Researcher: The target is the small subunit of nitrite reductase (NADH) from Pseudomonadota, possibly just one domain of it: MPARLVRIARLDQLAAGRGVAFAVAGDAIALFRVDGQTFAIADACARCGTSLARGTLRGANVACSGCDWEYDVRTGAVSGVPALRIDTFEVTVVDSVVMLAVEPGWPPNA

The starting nanobody, numbered sequentially along its chain, is: EVQLLESGGGLVQAGDSLRLSCAASGRTFSINAMGWFRQAPGKEREFVAAIRLSNGRTYYADSVKGRFTISRDNAKNTVYLQMNSLKPEDTAIYYCAALTLYLSLRNTNPELYDYWGQGTQVTVSS

Predicted structure:
């Protein structure tokens, strides 16, 4: 079944250098703006579970505020260990609204 | 400590279906995802499928996509692998594995998985 788009934020809710967290059907998602583009990654740090939306963003890398792991928000890759990734989510901006692509069967009937 | 126990393996004909089960016991609250790997004779252990226990998201190896389905029953701490349209190439020892880190299921390297079952043999004859 085709993916559907879900409205999750207005573009003006995204401050430069800061992430914004959402819950979408059982997934915690962190949204970032980098160089005029919007990216979405899993909000939970892979190591400690702390919200990445609260982390320090430098360029495209967010540092977890609870530990020393960092992530490329464009790819979900763990800094220094690019084979390790957290989930990423496809987002599209339509008329200043950030839309999330939700794949069929995701999230499950929570 | 987490213990994983596979069941459901056997000998079947090409085109048949088979369902594997993996029951987790012990400190199951620490598990974020469970999955299946397989190892054919003379080959490396390879990823088959995984499921996120909290939300049911799944990820499949390309070689099994559309034929295999992973599912979960959280009340029983059990995951299942429904294997349809089996081929001789699917012959392997199938291992259940558990992941404690909050990683994307696209991380398919067996070394990332913390706990392993003893394996169950699946043999698919022509």
């Amino acid at each position: 079944m085709p993916a559907r788009l879900v409205r999750i934020a207005r573009l003006d809710q995204l401050a430069a250098g800061r992430g914004v967290a959402f819950a979408v059907a059982g997934d915690a998602i962190a949204l970032f703006r980098v160089d005029g583009q919007t990216f979405a990654i899993a909000d939970a740090c892979a190591r400690c579970g702390t919200s990445l939306a609260r982390g320090t963003l430098r360029g495209a890398n967010v540092a977890c505020s609870g530990c020393d792991w960092e992530y490329d928000v464009r790819t979900g890759a763990v800094s220094g260990v690019p084979a390790l990734r957290i989930d990423t989510f496809e987002v599209t901006v339509v008329d200043s609204v950030v839309m999330l692509a939700v794949e069929p069967g995701w999230p499950p009937n929570a | 400590e987490v213990q994983l126990l596979e069941s459901g393996g056997g000998l079947v004909q090409a085109g048949d279906s088979l369902r594997l089960s993996c029951a987790a016991s012990g400190r199951t609250f620490s598990i974020n995802a469970m999955g299946w790997f397989r190892q054919a004779p003379g080959k490396e252990r390879e990823f088959v499928a995984a499921i996120r226990l909290s939300n049911g998201r799944t990820y499949y190896a390309d070689s099994v996509k559309g034929r295999f389905t992973i599912s979960r029953d959280n009340a029983k701490n059990t995951v299942y692998l429904q294997m349809n349209s089996l081929k001789p190439e699917d012959t392997a020892i199938y291992y259940c594995a558990a992941l404690t880190l909050y990683l994307s299921l696209r991380n398919t390297n067996p070394e990332l998985y913390d706990y392993w079952g003893q394996g169950t043999q699946v043999t698919v004859s022509s």

Modeller: Every structure and outcome here is a computer prediction, with no laboratory measurement behind it.

Researcher: What does N107->D do in the binder's CDR3?

Modeller: N107 rests against the target's L84 and hydrogen-bonds to the backbone of R85. The edit is predicted to be strongly deleterious, and no reliable binding pose emerges. Aspartate is about the same size, so the likely trouble is its negative charge or its inability to donate a hydrogen bond.

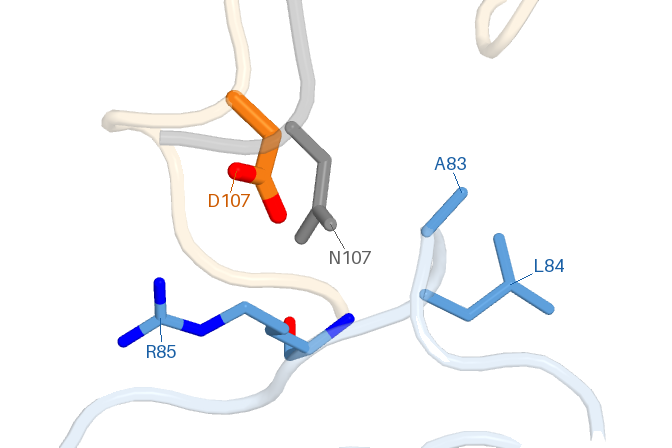
N107->D beside the target's A83, L84 and R85, with the old side chain gray, the new one orange and target residues blue. The close-ups each come from a single predicted structure, whose polar contacts are dashed; the discussion ignores those that don't recur across predictions.

Researcher: How about G56->H/S104->G?

Modeller: G56 in CDR2 only grazes the target's P108. S104 in CDR3 pairs backbone to backbone with the target's R85, lies along R85, I86 and D87, and hydrogen-bonds to D87. This design ranks far lower, without a dependable pose. Glycine removes the serine hydroxyl and may loosen the loop, although the histidine could also contribute.

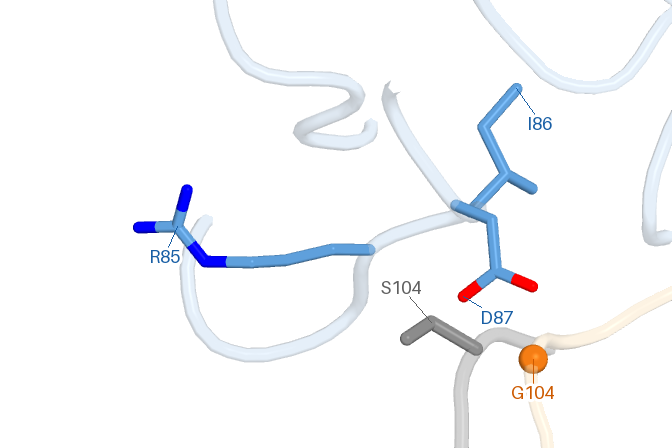
S104->G with the target's R85, I86 and D87.

Researcher: And N55->V, in CDR2?

Modeller: N55 hydrogen-bonds to the target's D27. With valine, the nanobody is much less likely to bind, by the model, which cannot place it confidently. A branched, nonpolar side chain has no hydrogen bond to offer that carboxylate and may also strain the CDR2 turn.

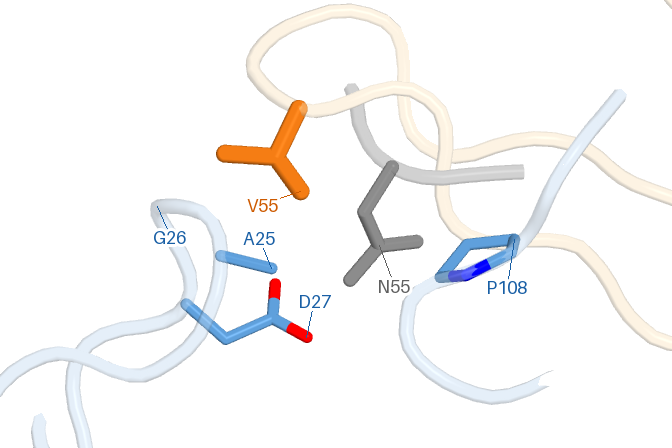
N55->V near the target's A25, G26, D27 and P108.

Researcher: What happens with N107->Q?

Modeller: This replaces the asparagine that touches the target's L84 and bonds to the R85 backbone. It comes out ahead in the prediction and becomes the parent. Q107 lies against R85 instead, while the binder's L103 loses contact with the target's A46. The original hydrogen bond thus seems dispensable, which points to charge as the problem with aspartate. A longer neutral amide may simply fit better along R85.

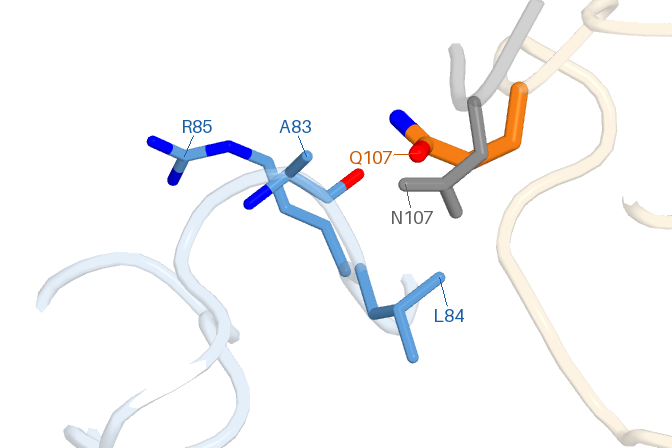
N107->Q beside the target's A83, L84 and R85.

Researcher: What about L112->W, further along CDR3?

Modeller: In the parent, L112 just brushes the target's L84. The design falls far behind in the prediction, and no convincing complex forms. Light contact need not mean spare room: the large indole may crowd the target or disturb the fold of CDR3.

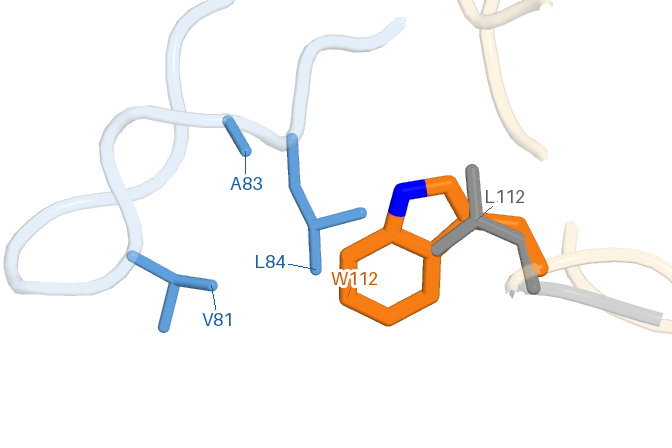
L112->W with the target's V81, A83 and L84.

Researcher: How does R57->M/L105->R fare?

Modeller: R57 in CDR2 forms salt bridges with the target's D27 and D87 and leans on W106, while L105 in CDR3 hardly reaches D87. The pair is predicted to be highly deleterious, leaving the pose uncertain. Methionine cannot make those salt bridges, and arginine at 105 apparently does not compensate, though the two effects cannot be separated.

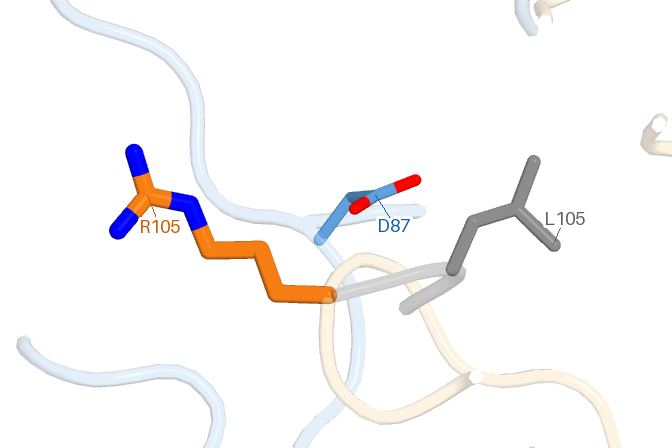
L105->R near the target's D87, with the variant overlaid on the parent's pose.

Researcher: What does N55->D give?

Modeller: N55 now hydrogen-bonds to both the target's D27 and the backbone of G26. The design ranks lower. D55 makes no lasting contact, plausibly because D27 repels it, and the nanobody shifts. The binder's L101 picks up the target's L84, and Y102 picks up R47 and C48. However, three binder-to-target contacts disappear: the R52 salt bridge to D87, R57 against W106, and the S104 backbone bond to R85.

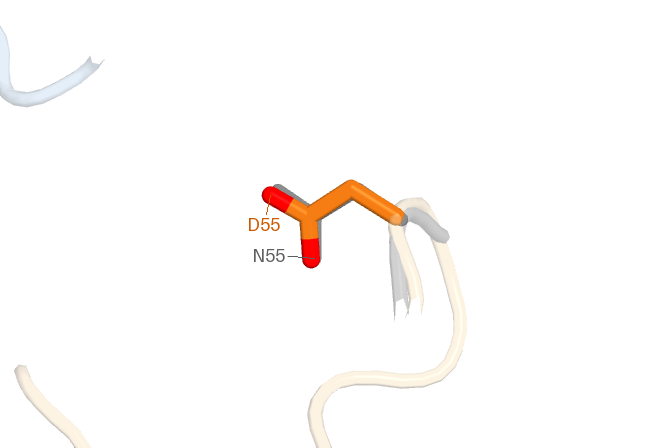
N55->D, with the old binder overlaid on the new pose.

Researcher: And L103->D/L105->Y, both in CDR3?

Modeller: L103 sits against the target's L84, and L105 has only a glancing contact with D87. By the model, this design is far less likely to bind, and it has no trustworthy pose. A carboxylate is a poor partner for a leucine surface, and tyrosine adds bulk, so either edit could be responsible.

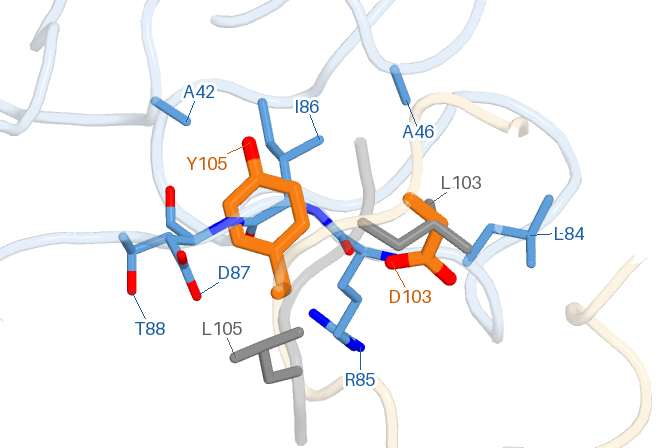
L103->D/L105->Y overlaid on the parent's pose, with target residues including A46, L84, R85 and D87.

Researcher: What comes of Y102->I/N109->P?

Modeller: Both are in CDR3. Y102 rests on the target's A46 and shares a backbone hydrogen bond with it, while the binder's N109 has no stable target contact. The pair is predicted to be beneficial and is carried forward. I102 keeps both interactions with A46, so the aromatic ring appears unnecessary, and P109 stays off the target. The binder's L112 gains the target's A83, while R52 loses its salt bridge to D87. Isoleucine favors an extended backbone and proline restricts motion, so either might steady the loop.

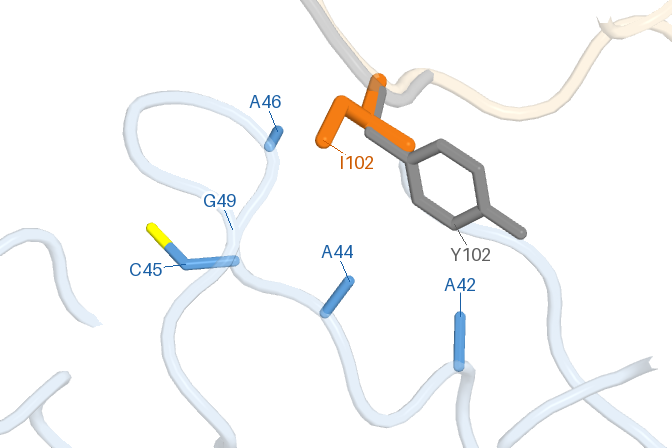
Y102->I with the target's A42, A44, C45, A46 and G49.

Researcher: How about L101->F/L112->Y?

Modeller: These CDR3 leucines both make hydrophobic contacts, L101 with the target's W69 and L112 with A83 and L84. The design ranks far below the parent. F101 keeps W69 and adds A46 and R47, the binder's L103 regains A46, and Y112 holds L84 but loses A83. The contacts alone do not explain so large a drop, though tryptophan's result at 112 suggests that big rings fit poorly there.

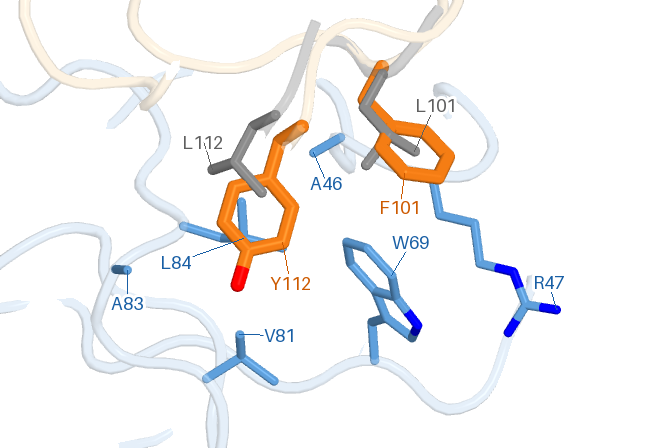
L101->F/L112->Y with the target's A46, R47, W69, V81, A83 and L84.

Researcher: What is the effect of R52->N/S104->H?

Modeller: R52 in CDR2 now scarcely meets the target's D87. S104 still pairs with the R85 backbone, touches I86 and D87, and hydrogen-bonds to D87. The prediction puts this design far behind, with no settled pose. Histidine may be too large for a spot that suits serine's small hydroxyl, but R52 changes too, so that remains an inference.

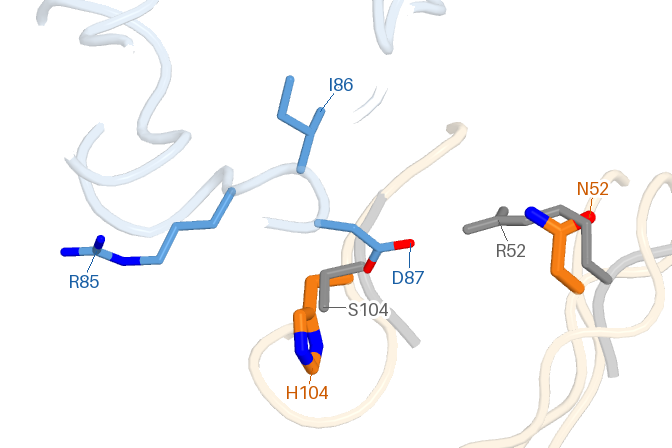
R52->N/S104->H with the target's R85, I86 and D87.

Researcher: And L101->M/L103->W?

Modeller: L101 lies against the target's W69, and L103 against L84. Together the edits are predicted to be severely deleterious, and the model finds no secure placement. Both replacements are hydrophobic, so shape probably matters: tryptophan may overfill its space, or flexible methionine may fit less snugly than leucine.

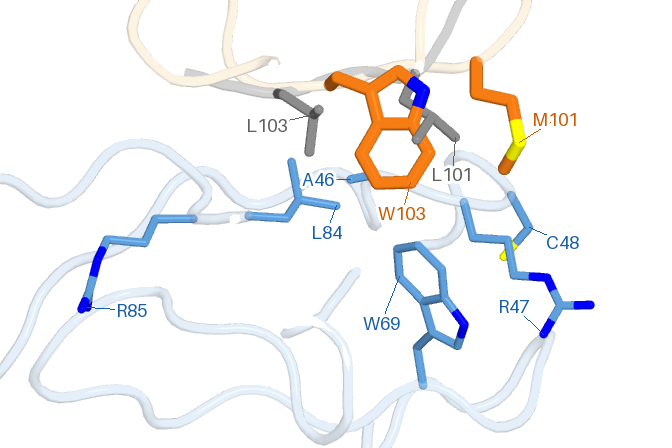
L101->M/L103->W among the target's A46, R47, C48, W69, L84 and R85.

Researcher: What does L105->F do alone?

Modeller: L105 makes only marginal contact with the target's D87. The design is much less likely to bind, by the model, and lacks a credible pose. Target contacts do not account for that. The leucine may support the shape of CDR3, which would also fit the results for designs carrying arginine or tyrosine here.

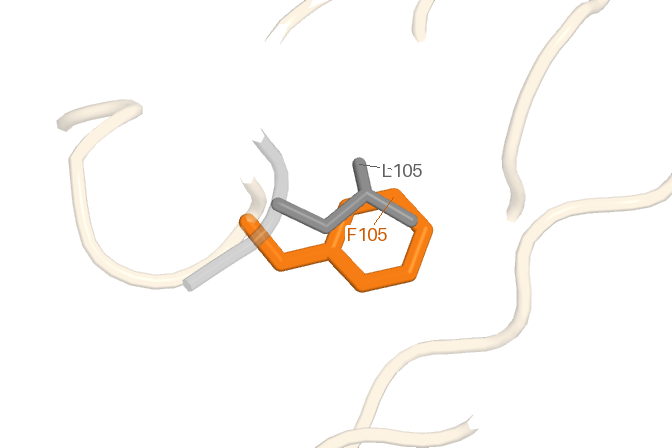
L105->F, with no target residue close enough to be drawn.

Researcher: How does R106->Y turn out?

Modeller: The binder's R106, in CDR3, lies against the target's N109 near the end of that chain. This design ranks far lower. Y106 keeps only a faint contact with N109. A rigid ring may be unable to follow arginine's path, and losing a positive charge may matter near this acidic part of the target.

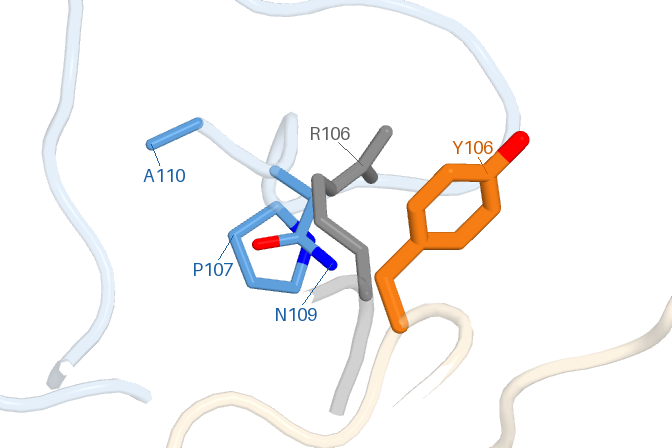
R106->Y with the target's P107, N109 and A110.

Researcher: What about R52->G/N55->G in CDR2?

Modeller: R52 is just within reach of the target's D87, and N55 hydrogen-bonds to D27. The design comes out behind in the prediction. Neither glycine holds a contact, and the binder's L112 loses the target's A83. The binder's R57 gains contact with D27 and a salt bridge to D87, which may partly offset the missing polar side chains.

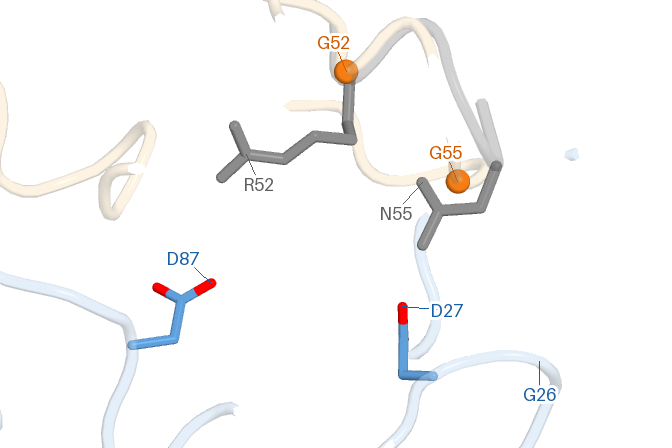
R52->G/N55->G with the target's G26, D27 and D87.

Researcher: And N32->K/T58->N?

Modeller: Neither N32 in CDR1 nor T58 in CDR2 has a persistent target contact. The design ranks higher and becomes the parent. K32 remains off the target, and N58 lightly brushes the target's P108 and N109. Such small differences do not clearly explain the gain, and neither edit can be credited separately.

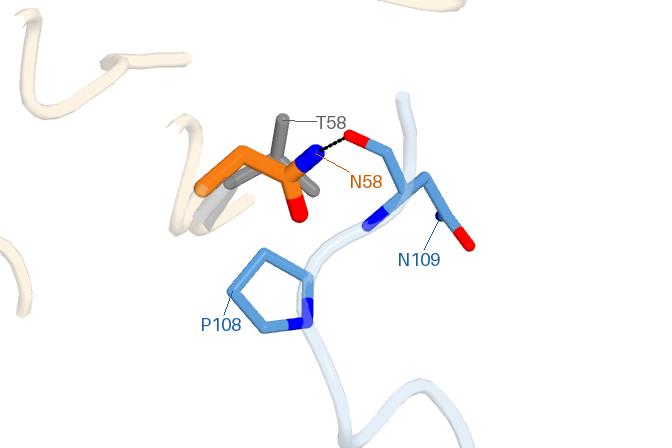
T58->N beside the target's P108 and N109.

Researcher: What happens with R57->L/L101->H?

Modeller: R57 forms a salt bridge with the target's D27 and rests on W106 and P108, while L101 meets W69. The pair is predicted to be strongly deleterious, with no reliable pose. Leucine, like methionine, lacks the charge to pair with D27, and histidine puts a polar ring into a hydrophobic contact. Either could cause the drop.

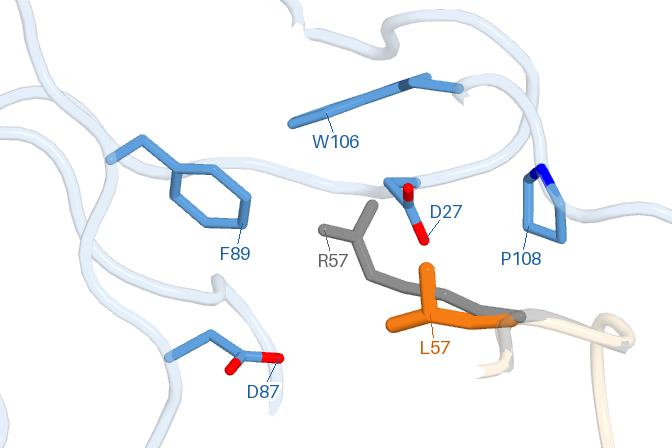
R57->L overlaid on the parent's pose, with the target's D27, D87, F89, W106 and P108.

Researcher: How about N55->D/L101->N?

Modeller: In this parent, N55 only skims the target's G26 and D27, and L101 still lies on W69. The design lands far behind in the prediction, its pose unresolved. Aspartate again puts negative charge near D27, which already ranks lower alone in an earlier parent. Asparagine probably adds to the cost by weakening the hydrophobic contact with W69.

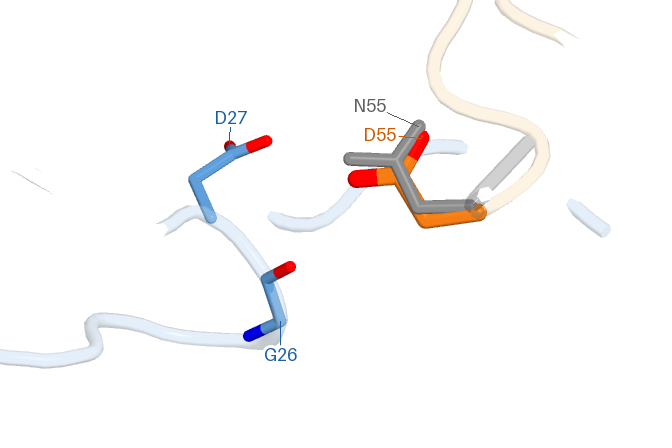
N55->D overlaid on the parent's pose, near the target's G26 and D27.

Researcher: Which design is best overall?

Modeller: The one carrying N32->K/T58->N/Y102->I/N107->Q/N109->P ranks far above the start and has a confidently predicted interface: EVQLLESGGGLVQAGDSLRLSCAASGRTFSIKAMGWFRQAPGKEREFVAAIRLSNGRNYYADSVKGRFTISRDNAKNTVYLQMNSLKPEDTAIYYCAALTLILSLRQTPPELYDYWGQGTQVTVSS

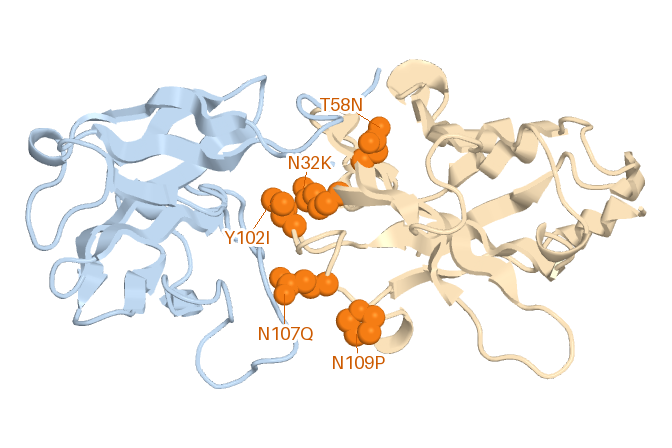
The whole final complex, with the target pale blue, the binder pale orange and side chains that differ from the start as orange spheres.

Researcher: So what does this target want from a binder?

Modeller: The predictions favor a CDR3 that makes backbone hydrogen bonds from position 102 to the target's A46 and from 104 to R85. Isoleucine serves at 102, and serine at 104 adds a hydrogen bond to D87. Leucines suit the hydrophobic contacts: 101 on the target's W69, 103 on L84, and 112 on A83 and L84. Neutral glutamine at 107 fits along R85. In CDR2, arginine at 57 pairs with the target's D27 while resting on W106 and P108, and asparagine is preferred at 55. The evidence for 57 and 101 through 104 comes from paired edits, so it is less certain.

The predictions argue against negative charge at binder positions 55 and 107, valine at 55, and aromatic replacements for L105, R106 or L112, even where the existing side chain has little contact with the target.